# Side-chain choices for an antibody Fv against a DUF3363 protein

This site on the DUF3363 domain-containing protein from Alphaproteobacteria posed a problem of mixed chemistry. Its helices and strands set leucines beside arginines and glutamates, so a binder had to cover greasy surface while accommodating charges. All structures and binding effects described here were computed, not measured.

Target: MSTLGEQLASETGLPHSPAQAGEHVAGVYRRQLTLSSGRFAMIEGLTPDGGLGFQLVPWSREIERKLGQHISGVARAGGGIDWSLGRKRDLGI

Starting Fv: VH: QVQLVQSGAEVKKPGASVKVSCKGSGYTFTFFSIHWVRQAPGQRLEWIGEIVAENGNTRYNQKFKGRVTLTVDISASTAYMELSSLRSEDTAVYYCARDAGPFHILNIWGQGTLVTVSS VL: DVVMTQSPLSLPVTPGEPASISCRSSQSVVPRYGYPRLNWYLQKPGQSPQLLIYGISHRASGVPDRFSGSGSGTDFTLKISRVEAEDVGVYYCMQTLQYPFTFGQGTKVEIK

This is the structural model for those sequences.
């Protein structure tokens, strides 16, 4: 997770801001990335200091139909996200 | 060094098709989308569409829908734009650009391909 | 389509002086959740466009701090605090909130 996030930060020129357990993850679900080690979701959003960046999190079936939409949840120990998925009108492209 | 290298200039007659290639290097091709943008002489930049390299998913500017096809060849790290039923108004420089992912930032651009449509 | 309107379209400048470029959108390009969808590109003579500013005000890697962006809603400004000879070219604003993505007309900056 941190190694892929570091690679993407290097390749994109944007900061990766990983969430610790108990921290909030929110932003537009921009991309799915499929690797031999698993599937990951790229969540675009603000960094803690107000800059623009992304968070790389494990993909789960809960977000399968949420690509391009604003989503939010709480990071768990072990890397998963407890997504708070309700009805949303989301203009994230 | 991250770069996008496009195929060479084309001269076409009205009604023909053109296929422009865009080869990516120095980065992980499947992590990003490729956008296509054109610039007619003396005119502004015009967005044509995008393709997600990993899965081939596309989005097109409706102006070009039905005439433009975007594809990728992952094994060659190459994106393609095909524009059919060419008109003189399609004379332009065609660029490919890599989307950084977040916020649709086009941070790496190809050198451009001049397509000239003349009778 | 979101129409992006730049002014001026031509901007002759004296080296060392400031320059200011306006970009106006026909509708807001800042989404409800506050992630700005307005970028600036510079196309130097004979070159491809290059990213200058993203998200209204964030300089791309390697862009000198004499470049700054500001704005909100529908009104955006790119400023060059002291123009240098290498800054000549055409500056474009671009919105990426709504498909199709659209650019302004461009502002040609020249040394007079």
């Amino acid at each position: 997770m941190s190694t892929l996030g570091e690679q993407l930060a290097s390749e994109t020129g944007l900061p990766h801001s990983p969430a610790q357990a108990g921290e909030h993850v929110a932003g537009v679900y921009r991309r799915q990335l499929t690797l031999s080690s698993g599937r990951f979701a790229m969540i675009e959003g603000l960094t803690p200091d107000g800059g623009l960046g992304f968070q790389l999190v494990p993909w789960s079936r809960e977000i399968e139909r949420k690509l391009g939409q604003h989503i939010s949840g709480v990071a768990r120990a072990g890397g998963g996200i407890d997504w708070s998925l309700g009805r949303k009108r989301d203009l994230g492209i | 060094q991250v770069q996008l290298v496009q195929s060479g200039a084309e001269v076409k007659k009205p009604g023909a098709s053109v296929k422009v290639s865009c080869k990516g290097s120095g980065y992980t091709f499947t992590f990003f989308s490729i956008h296509w943008v054109r610039q007619a002489p003396g005119q502004r930049l015009e967005w044509i569409g995008e393709i997600v390299a990993e899965n081939g998913n596309t989005r097109y500017n409706q102006k070009f829908k039905g005439r433009v096809t975007l594809t990728v060849d992952i094994s060659a790290s190459t994106a393609y734009m095909e524009l059919s039923s060419l008109r003189s108004e399609d004379t332009a420089v065609y660029y490919c650009a890599r989307d950084a992912g977040p916020f649709h930032i086009l941070n790496i651009w190809g050198q451009g391909t001049l397509v000239t449509v003349s009778s | 389509d979101v129409v992006m309107t730049q002014s001026p379209l031509s901007l002759p400048v004296t080296p060392g002086e400031p320059a200011s470029i306006s970009c106006r959108s026909s509708q807001s390009v800042v989404p409800r959740y506050g992630y700005p969808r307005l970028n600036w590109y510079l196309q130097k003579p004979g070159q491809s466009p290059q990213l200058l500013i993203y998200g209204i005000s964030h300089r791309a890697s390697g862009v000198p701090d004499r470049f700054s962006g500001s704005g909100s809603g529908t009104d955006f400004t790119l400023k060059i605090s002291r123009v240098e000879a290498e800054d000549v070219g055409v500056y474009y604003c671009m919105q990426t909130l709504q498909y199709p993505f659209t650019f302004g007309q461009g502002t040609k900056v020249e040394i007079k």

HC and LC mark the binder's heavy- and light-chain residues, numbered sequentially along each chain. Unprefixed residues belong to the target. Each variant was made from, and compared with, the best design so far.

## 1. Leucine in place of HC Phe103

In CDR-H3, HC Phe103 lay against Glu44, Gly45, Leu52 and Gly53, its backbone hydrogen-bonded to Glu44. With leucine, the Fv was predicted to bind far less strongly. No reliable pose emerged, but a branched side chain may have fitted this glycine-rich surface less well than a flat ring.

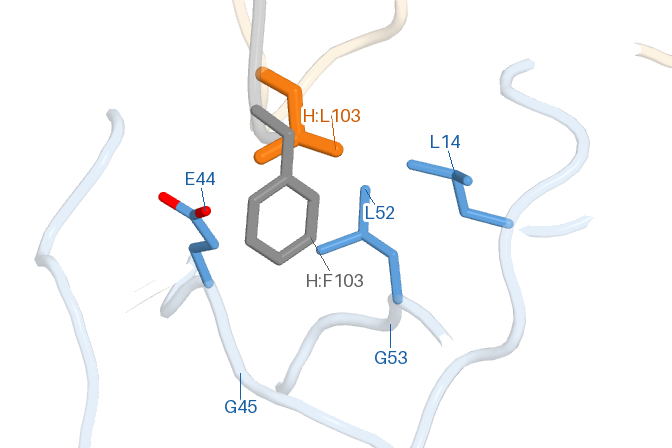
Leucine in place of HC Phe103 near Glu44, Gly45 and Leu52, with the old side chain gray, the new orange and target residues blue. Here and below, any dashes link polar atoms that lie close in one sampled model; only those that persist from model to model count as bonds in the text.

## 2. Tyrosine in place of HC Val52

HC Val52, in CDR-H2, only grazed Arg31. Predicted binding went down with tyrosine. The complex could not be modelled with confidence, so crowding by the larger ring remained a guess.

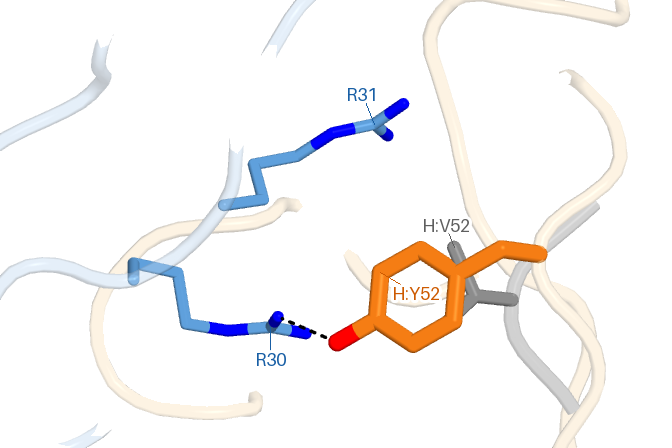
Tyrosine in place of HC Val52, near Arg30 and Arg31.

## 3. Phenylalanine in place of LC Tyr33

LC Tyr33, in CDR-L1, rested on His70. The phenylalanine variant was expected to keep about the same affinity. Its ring still met His70, suggesting that the hydroxyl contributed little.

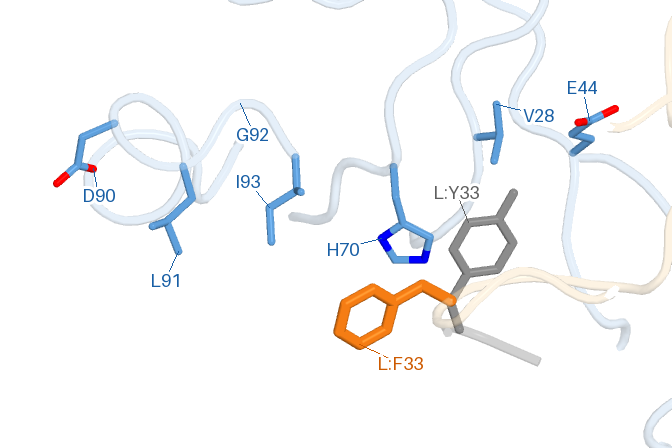
Phenylalanine in place of LC Tyr33, near Val28 and His70.

## 4. Glutamine in place of HC Glu54

HC Glu54, in CDR-H2, contacted Leu33 and Thr34, hydrogen-bonding to the latter's side chain and backbone. Glutamine's predicted consequence for complex formation was a gain, and the mutation was carried forward. It kept the packing and only the backbone bond, while HC Glu50 gained a salt bridge to Arg31. A neutral amide may have cost less to bury than a carboxylate.

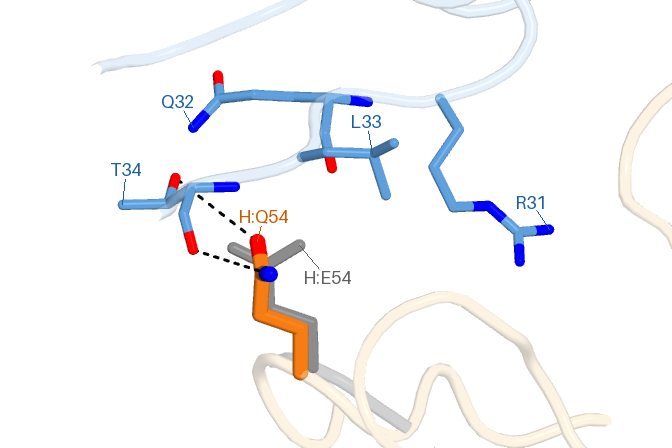
Glutamine in place of HC Glu54, near Leu33 and Thr34.

## 5. Threonine in place of HC Ala100

HC Ala100, in CDR-H3, scarcely reached Thr12 and Leu14. With threonine, the Fv was predicted to bind far more strongly and became the best design so far. The larger side chain settled against Thr12, probably filling a gap, although HC Asn107 lost its hydrogen bond to the Thr12 backbone.

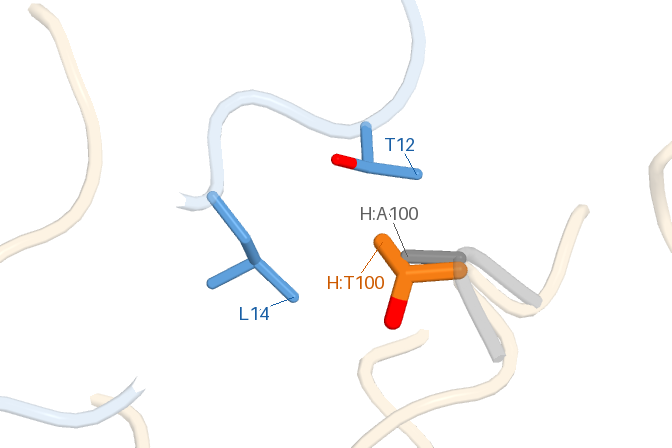
Threonine in place of HC Ala100, near Thr12 and Leu14.

## 6. Tryptophan in place of LC Tyr33

This mutation enlarged the ring that lay on His70. Predicted binding stayed about level. Tryptophan met the same histidine, and its extra surface apparently found nothing useful to cover.

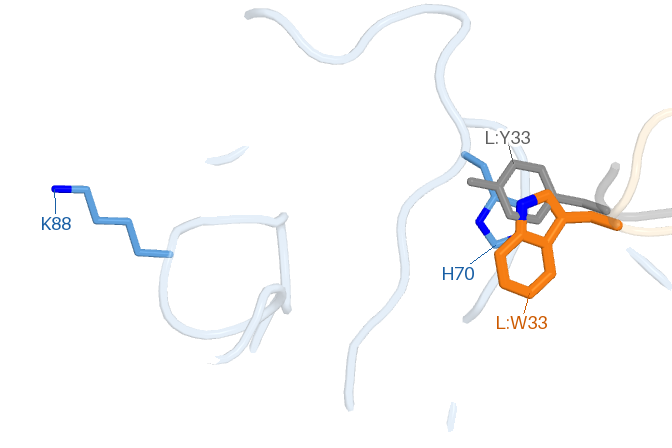
Tryptophan in place of LC Tyr33, near His70 and Lys88.

## 7. Histidine in place of LC Arg32

LC Arg32, in CDR-L1, brushed Ile93. The histidine variant roughly matched the best design so far in computed affinity. It made no lasting target contact, suggesting a peripheral position.

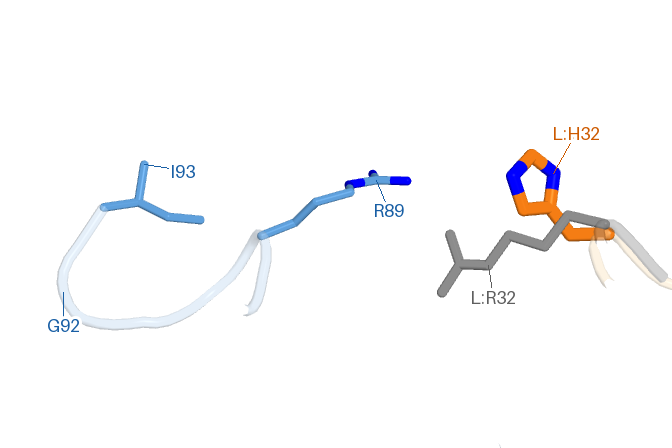
Histidine in place of LC Arg32, near Arg89 and Ile93.

## 8. Serine in place of HC Gly101

HC Gly101, in CDR-H3, lightly touched Arg30, Arg31 and Glu44. Serine's modelled effect on complex formation was a loss. It hydrogen-bonded to Arg31, but the HC Glu50 salt bridge disappeared, and HC Pro102 traded Leu14 and Glu44 for the two arginines. The new bond probably did not repay that rearrangement.

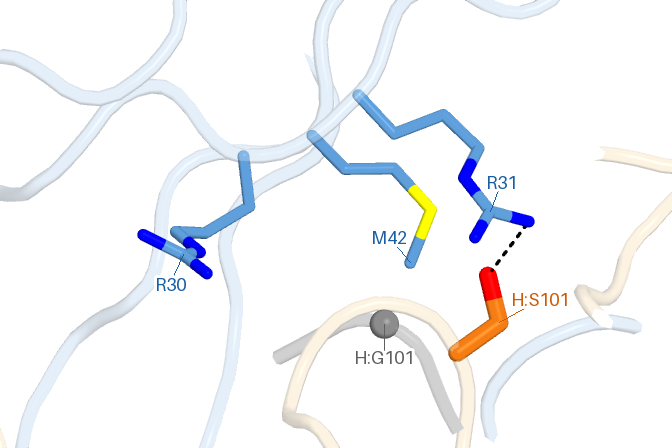
Serine in place of HC Gly101, near Arg30, Arg31 and Met42.

## 9. Arginine in place of HC Ser33

HC Ser33, in CDR-H1, hydrogen-bonded to Arg31. Given arginine there, the Fv was expected to bind much less strongly. The new residue only skimmed Arg30, the HC Glu50 salt bridge broke, and HC Pro102 left Leu14 and Phe54. A long cation was probably unwelcome beside two target arginines.

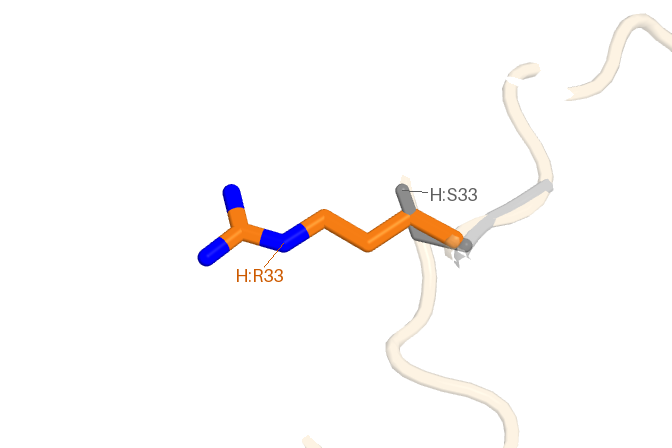
Arginine in place of HC Ser33, with the old binder overlaid on the new pose.

## 10. Threonine in place of HC Asn107

HC Asn107, in CDR-H3, by now had only marginal contact with Thr12. Computed binding hardly moved with threonine. It had no steady target partner, while HC Phe103 picked up Leu14. There was apparently little left to lose at this position.

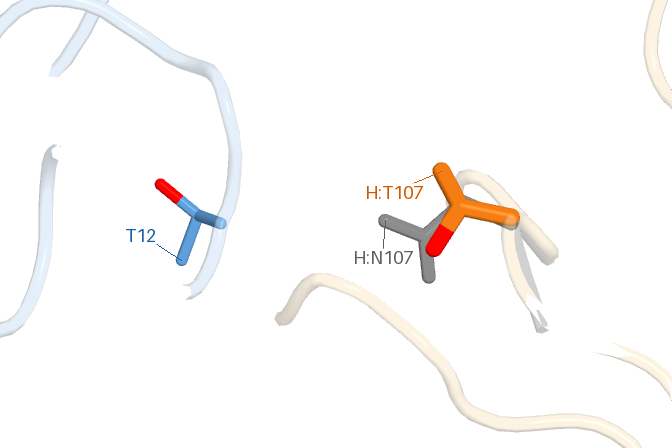
Threonine in place of HC Asn107, near Thr12.

## 11. Tryptophan in place of HC Pro102

HC Pro102, in CDR-H3, nestled among Leu14, Met42, Glu44 and Phe54. The tryptophan variant was predicted to lose affinity. The pose shifted and the indole lay on Arg31, which lost its bonds to HC Ser33 and HC Glu50. The HC Phe103 backbone also released Glu44. Tryptophan was probably too large for proline's niche.

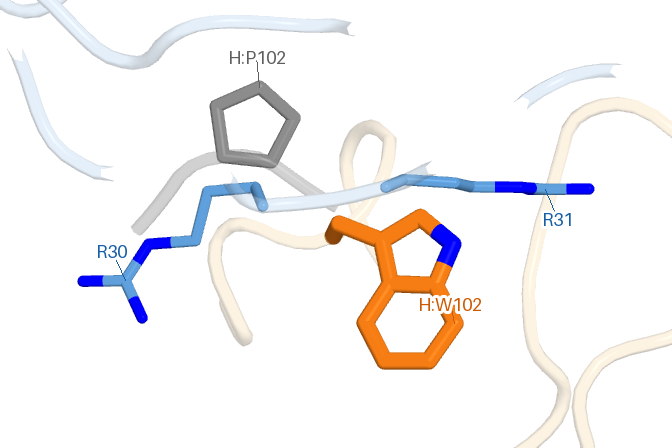
Tryptophan in place of HC Pro102, near Arg30 and Arg31, with the old binder overlaid on the new pose.

## 12. Tyrosine in place of HC Phe31

HC Phe31, in CDR-H1, sat among Leu4, Gln7, Leu8, Leu33 and Leu35. Tyrosine's computed consequence for complex formation was a loss. It touched the same residues, so contacts did not explain the result. Burying a hydroxyl among leucines may have been costly.

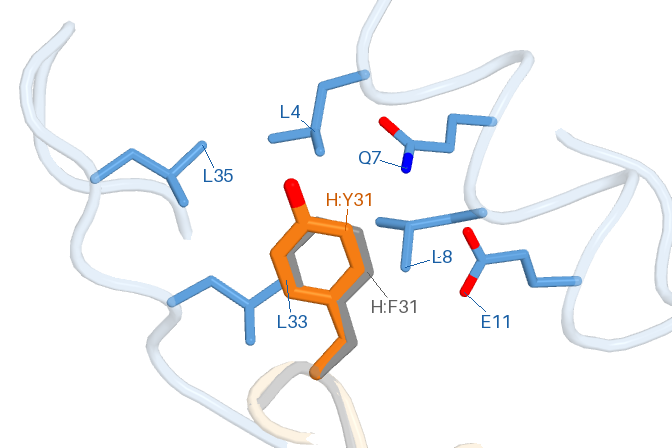
Tyrosine in place of HC Phe31, near Leu4, Leu8, Leu33 and Leu35.

## 13. Isoleucine in place of HC Phe32

HC Phe32, in CDR-H1, covered the helical residues Glu11 and Thr12. With isoleucine, the Fv was predicted to bind far more weakly. No trustworthy pose was available, though a β-branched side chain plausibly lacked the ring's reach and flat face.

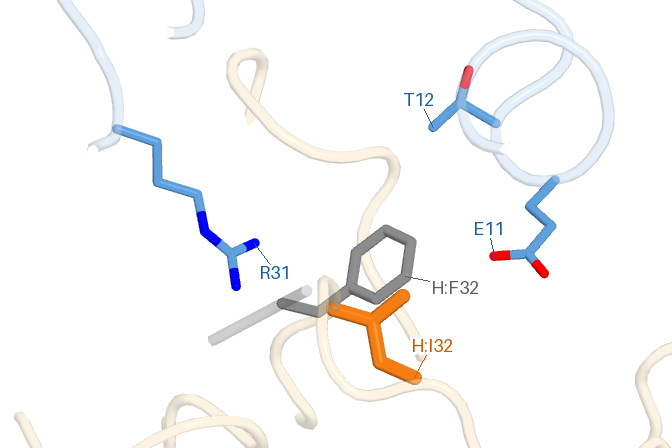
Isoleucine in place of HC Phe32, near Glu11, Thr12 and Arg31.

## 14. Serine in place of HC Phe103

This mutation removed the ring spanning Glu44, Gly45, Leu52 and Gly53. Modelled binding went down. Of those partners serine kept only Glu44, with a hydrogen bond. Elsewhere, Arg31 switched its salt bridge from HC Glu50 to HC Asp99, and HC Thr100 left Thr12. A polar contact seemingly could not replace the ring's broad packing.

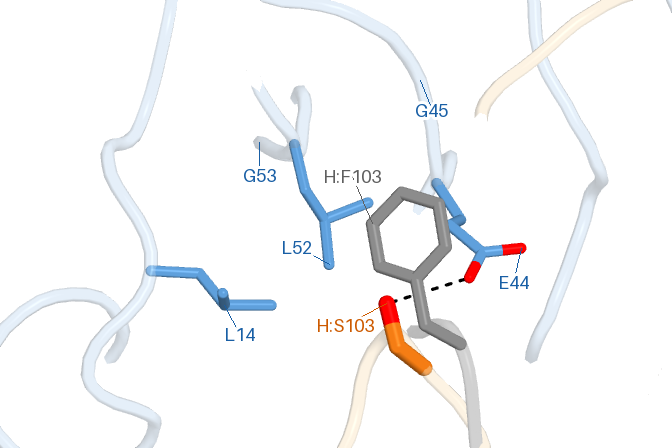
Serine in place of HC Phe103, near Glu44, Gly45 and Leu52.

## 15. Tyrosine in place of LC Arg37

LC Arg37, in CDR-L1, formed a salt bridge with Glu44 but stood close to the positive Arg30. The tyrosine variant was predicted to gain affinity and became the best design so far. Tyrosine hydrogen-bonded to both residues and leaned on Glu44, probably relieving repulsion while still giving the glutamate a partner.

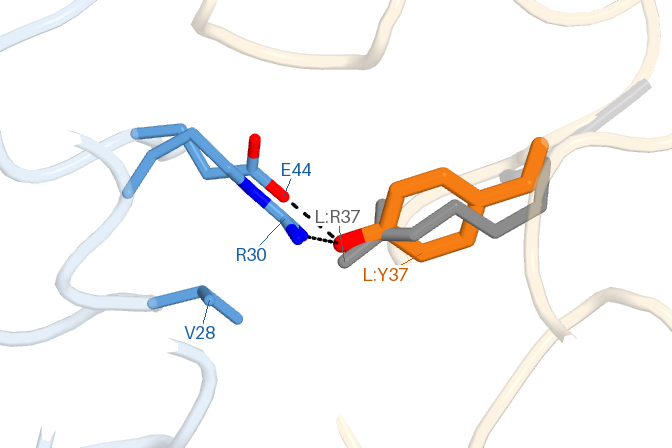
Tyrosine in place of LC Arg37, near Arg30 and Glu44.

## 16. Aspartate in place of HC Val52

HC Val52 made only glancing contact with Arg31. Aspartate made essentially no difference to predicted complex formation. It formed a salt bridge with Arg31, and nearby HC residues added contacts, but the cost of stripping water from the charges may have cancelled the benefit.

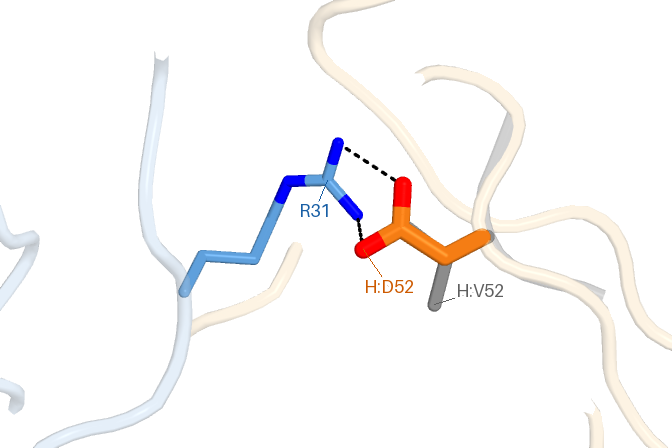
Aspartate in place of HC Val52, near Arg31.

## 17. Phenylalanine in place of LC Tyr33, alongside LC Tyr37

LC Tyr33 now touched Val28 as well as His70. With phenylalanine, the Fv was expected to bind about as strongly. The ring retained only His70, which LC Tyr35 also reached. The hydroxyl again seemed dispensable.

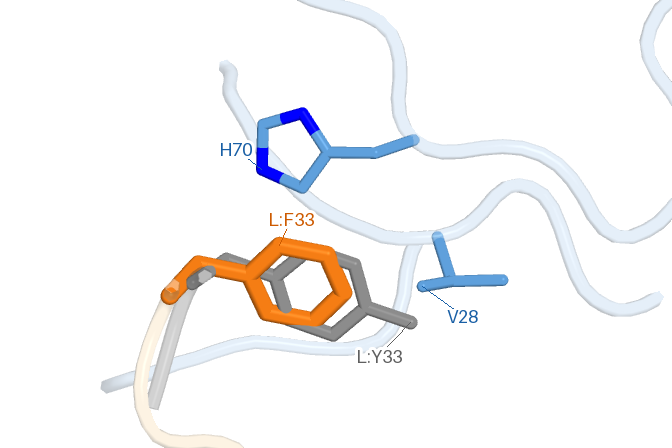
Phenylalanine in place of LC Tyr33, beside Val28 and His70.

## 18. Asparagine in place of LC Pro31

LC Pro31, in CDR-L1, had no persistent target contact. Predicted binding went up with asparagine, and the mutation was kept. Asparagine merely grazed Val28, but LC Tyr35 gained packing and a hydrogen bond with His70. Meanwhile HC Phe103 lost Gly53, and LC Tyr37 lost its bond to Arg30. The benefit was probably indirect, with proline's removal letting the loop settle differently.

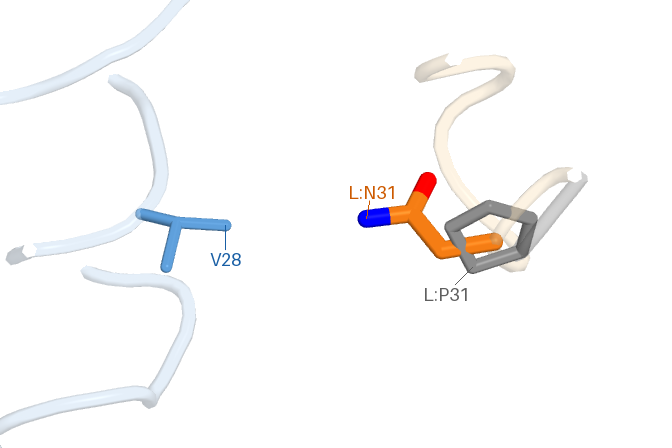
Asparagine in place of LC Pro31, near Val28.

## What the predictions favored

The best design overall combined HC Gln54, HC Thr100, LC Asn31 and LC Tyr37. Its interface was confidently modelled, and it was predicted to bind far more strongly than the starting Fv.

Final Fv: VH: QVQLVQSGAEVKKPGASVKVSCKGSGYTFTFFSIHWVRQAPGQRLEWIGEIVAQNGNTRYNQKFKGRVTLTVDISASTAYMELSSLRSEDTAVYYCARDTGPFHILNIWGQGTLVTVSS VL: DVVMTQSPLSLPVTPGEPASISCRSSQSVVNRYGYPYLNWYLQKPGQSPQLLIYGISHRASGVPDRFSGSGSGTDFTLKISRVEAEDVGVYYCMQTLQYPFTFGQGTKVEIK

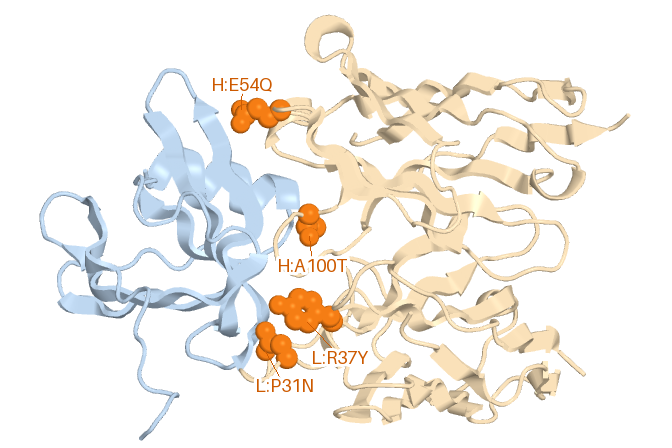
The whole final complex, with the target pale blue, the binder pale orange and side chains differing from the start as orange spheres.

The predictions favored a nonpolar core of HC Phe31 among the leucines, HC Phe32 on Glu11 and Thr12, compact HC Pro102 against Met42 and Phe54, and HC Phe103 across Gly45 and Leu52. Around it they preferred neutral polar side chains: HC Thr100 against Thr12, HC Gln54 at Thr34, HC Ser33 at Arg31 and LC Tyr37 at Glu44. Within the loops, they favored HC Gly101 over serine and LC Asn31 over proline, while LC position 33 accepted every aromatic tried.

They argued against replacing the core phenylalanines, even with tyrosine at HC position 31, against large rings at HC positions 52 and 102, and against positive charge beside Arg30 and Arg31. An added hydrogen bond or salt bridge did not by itself ensure stronger predicted binding.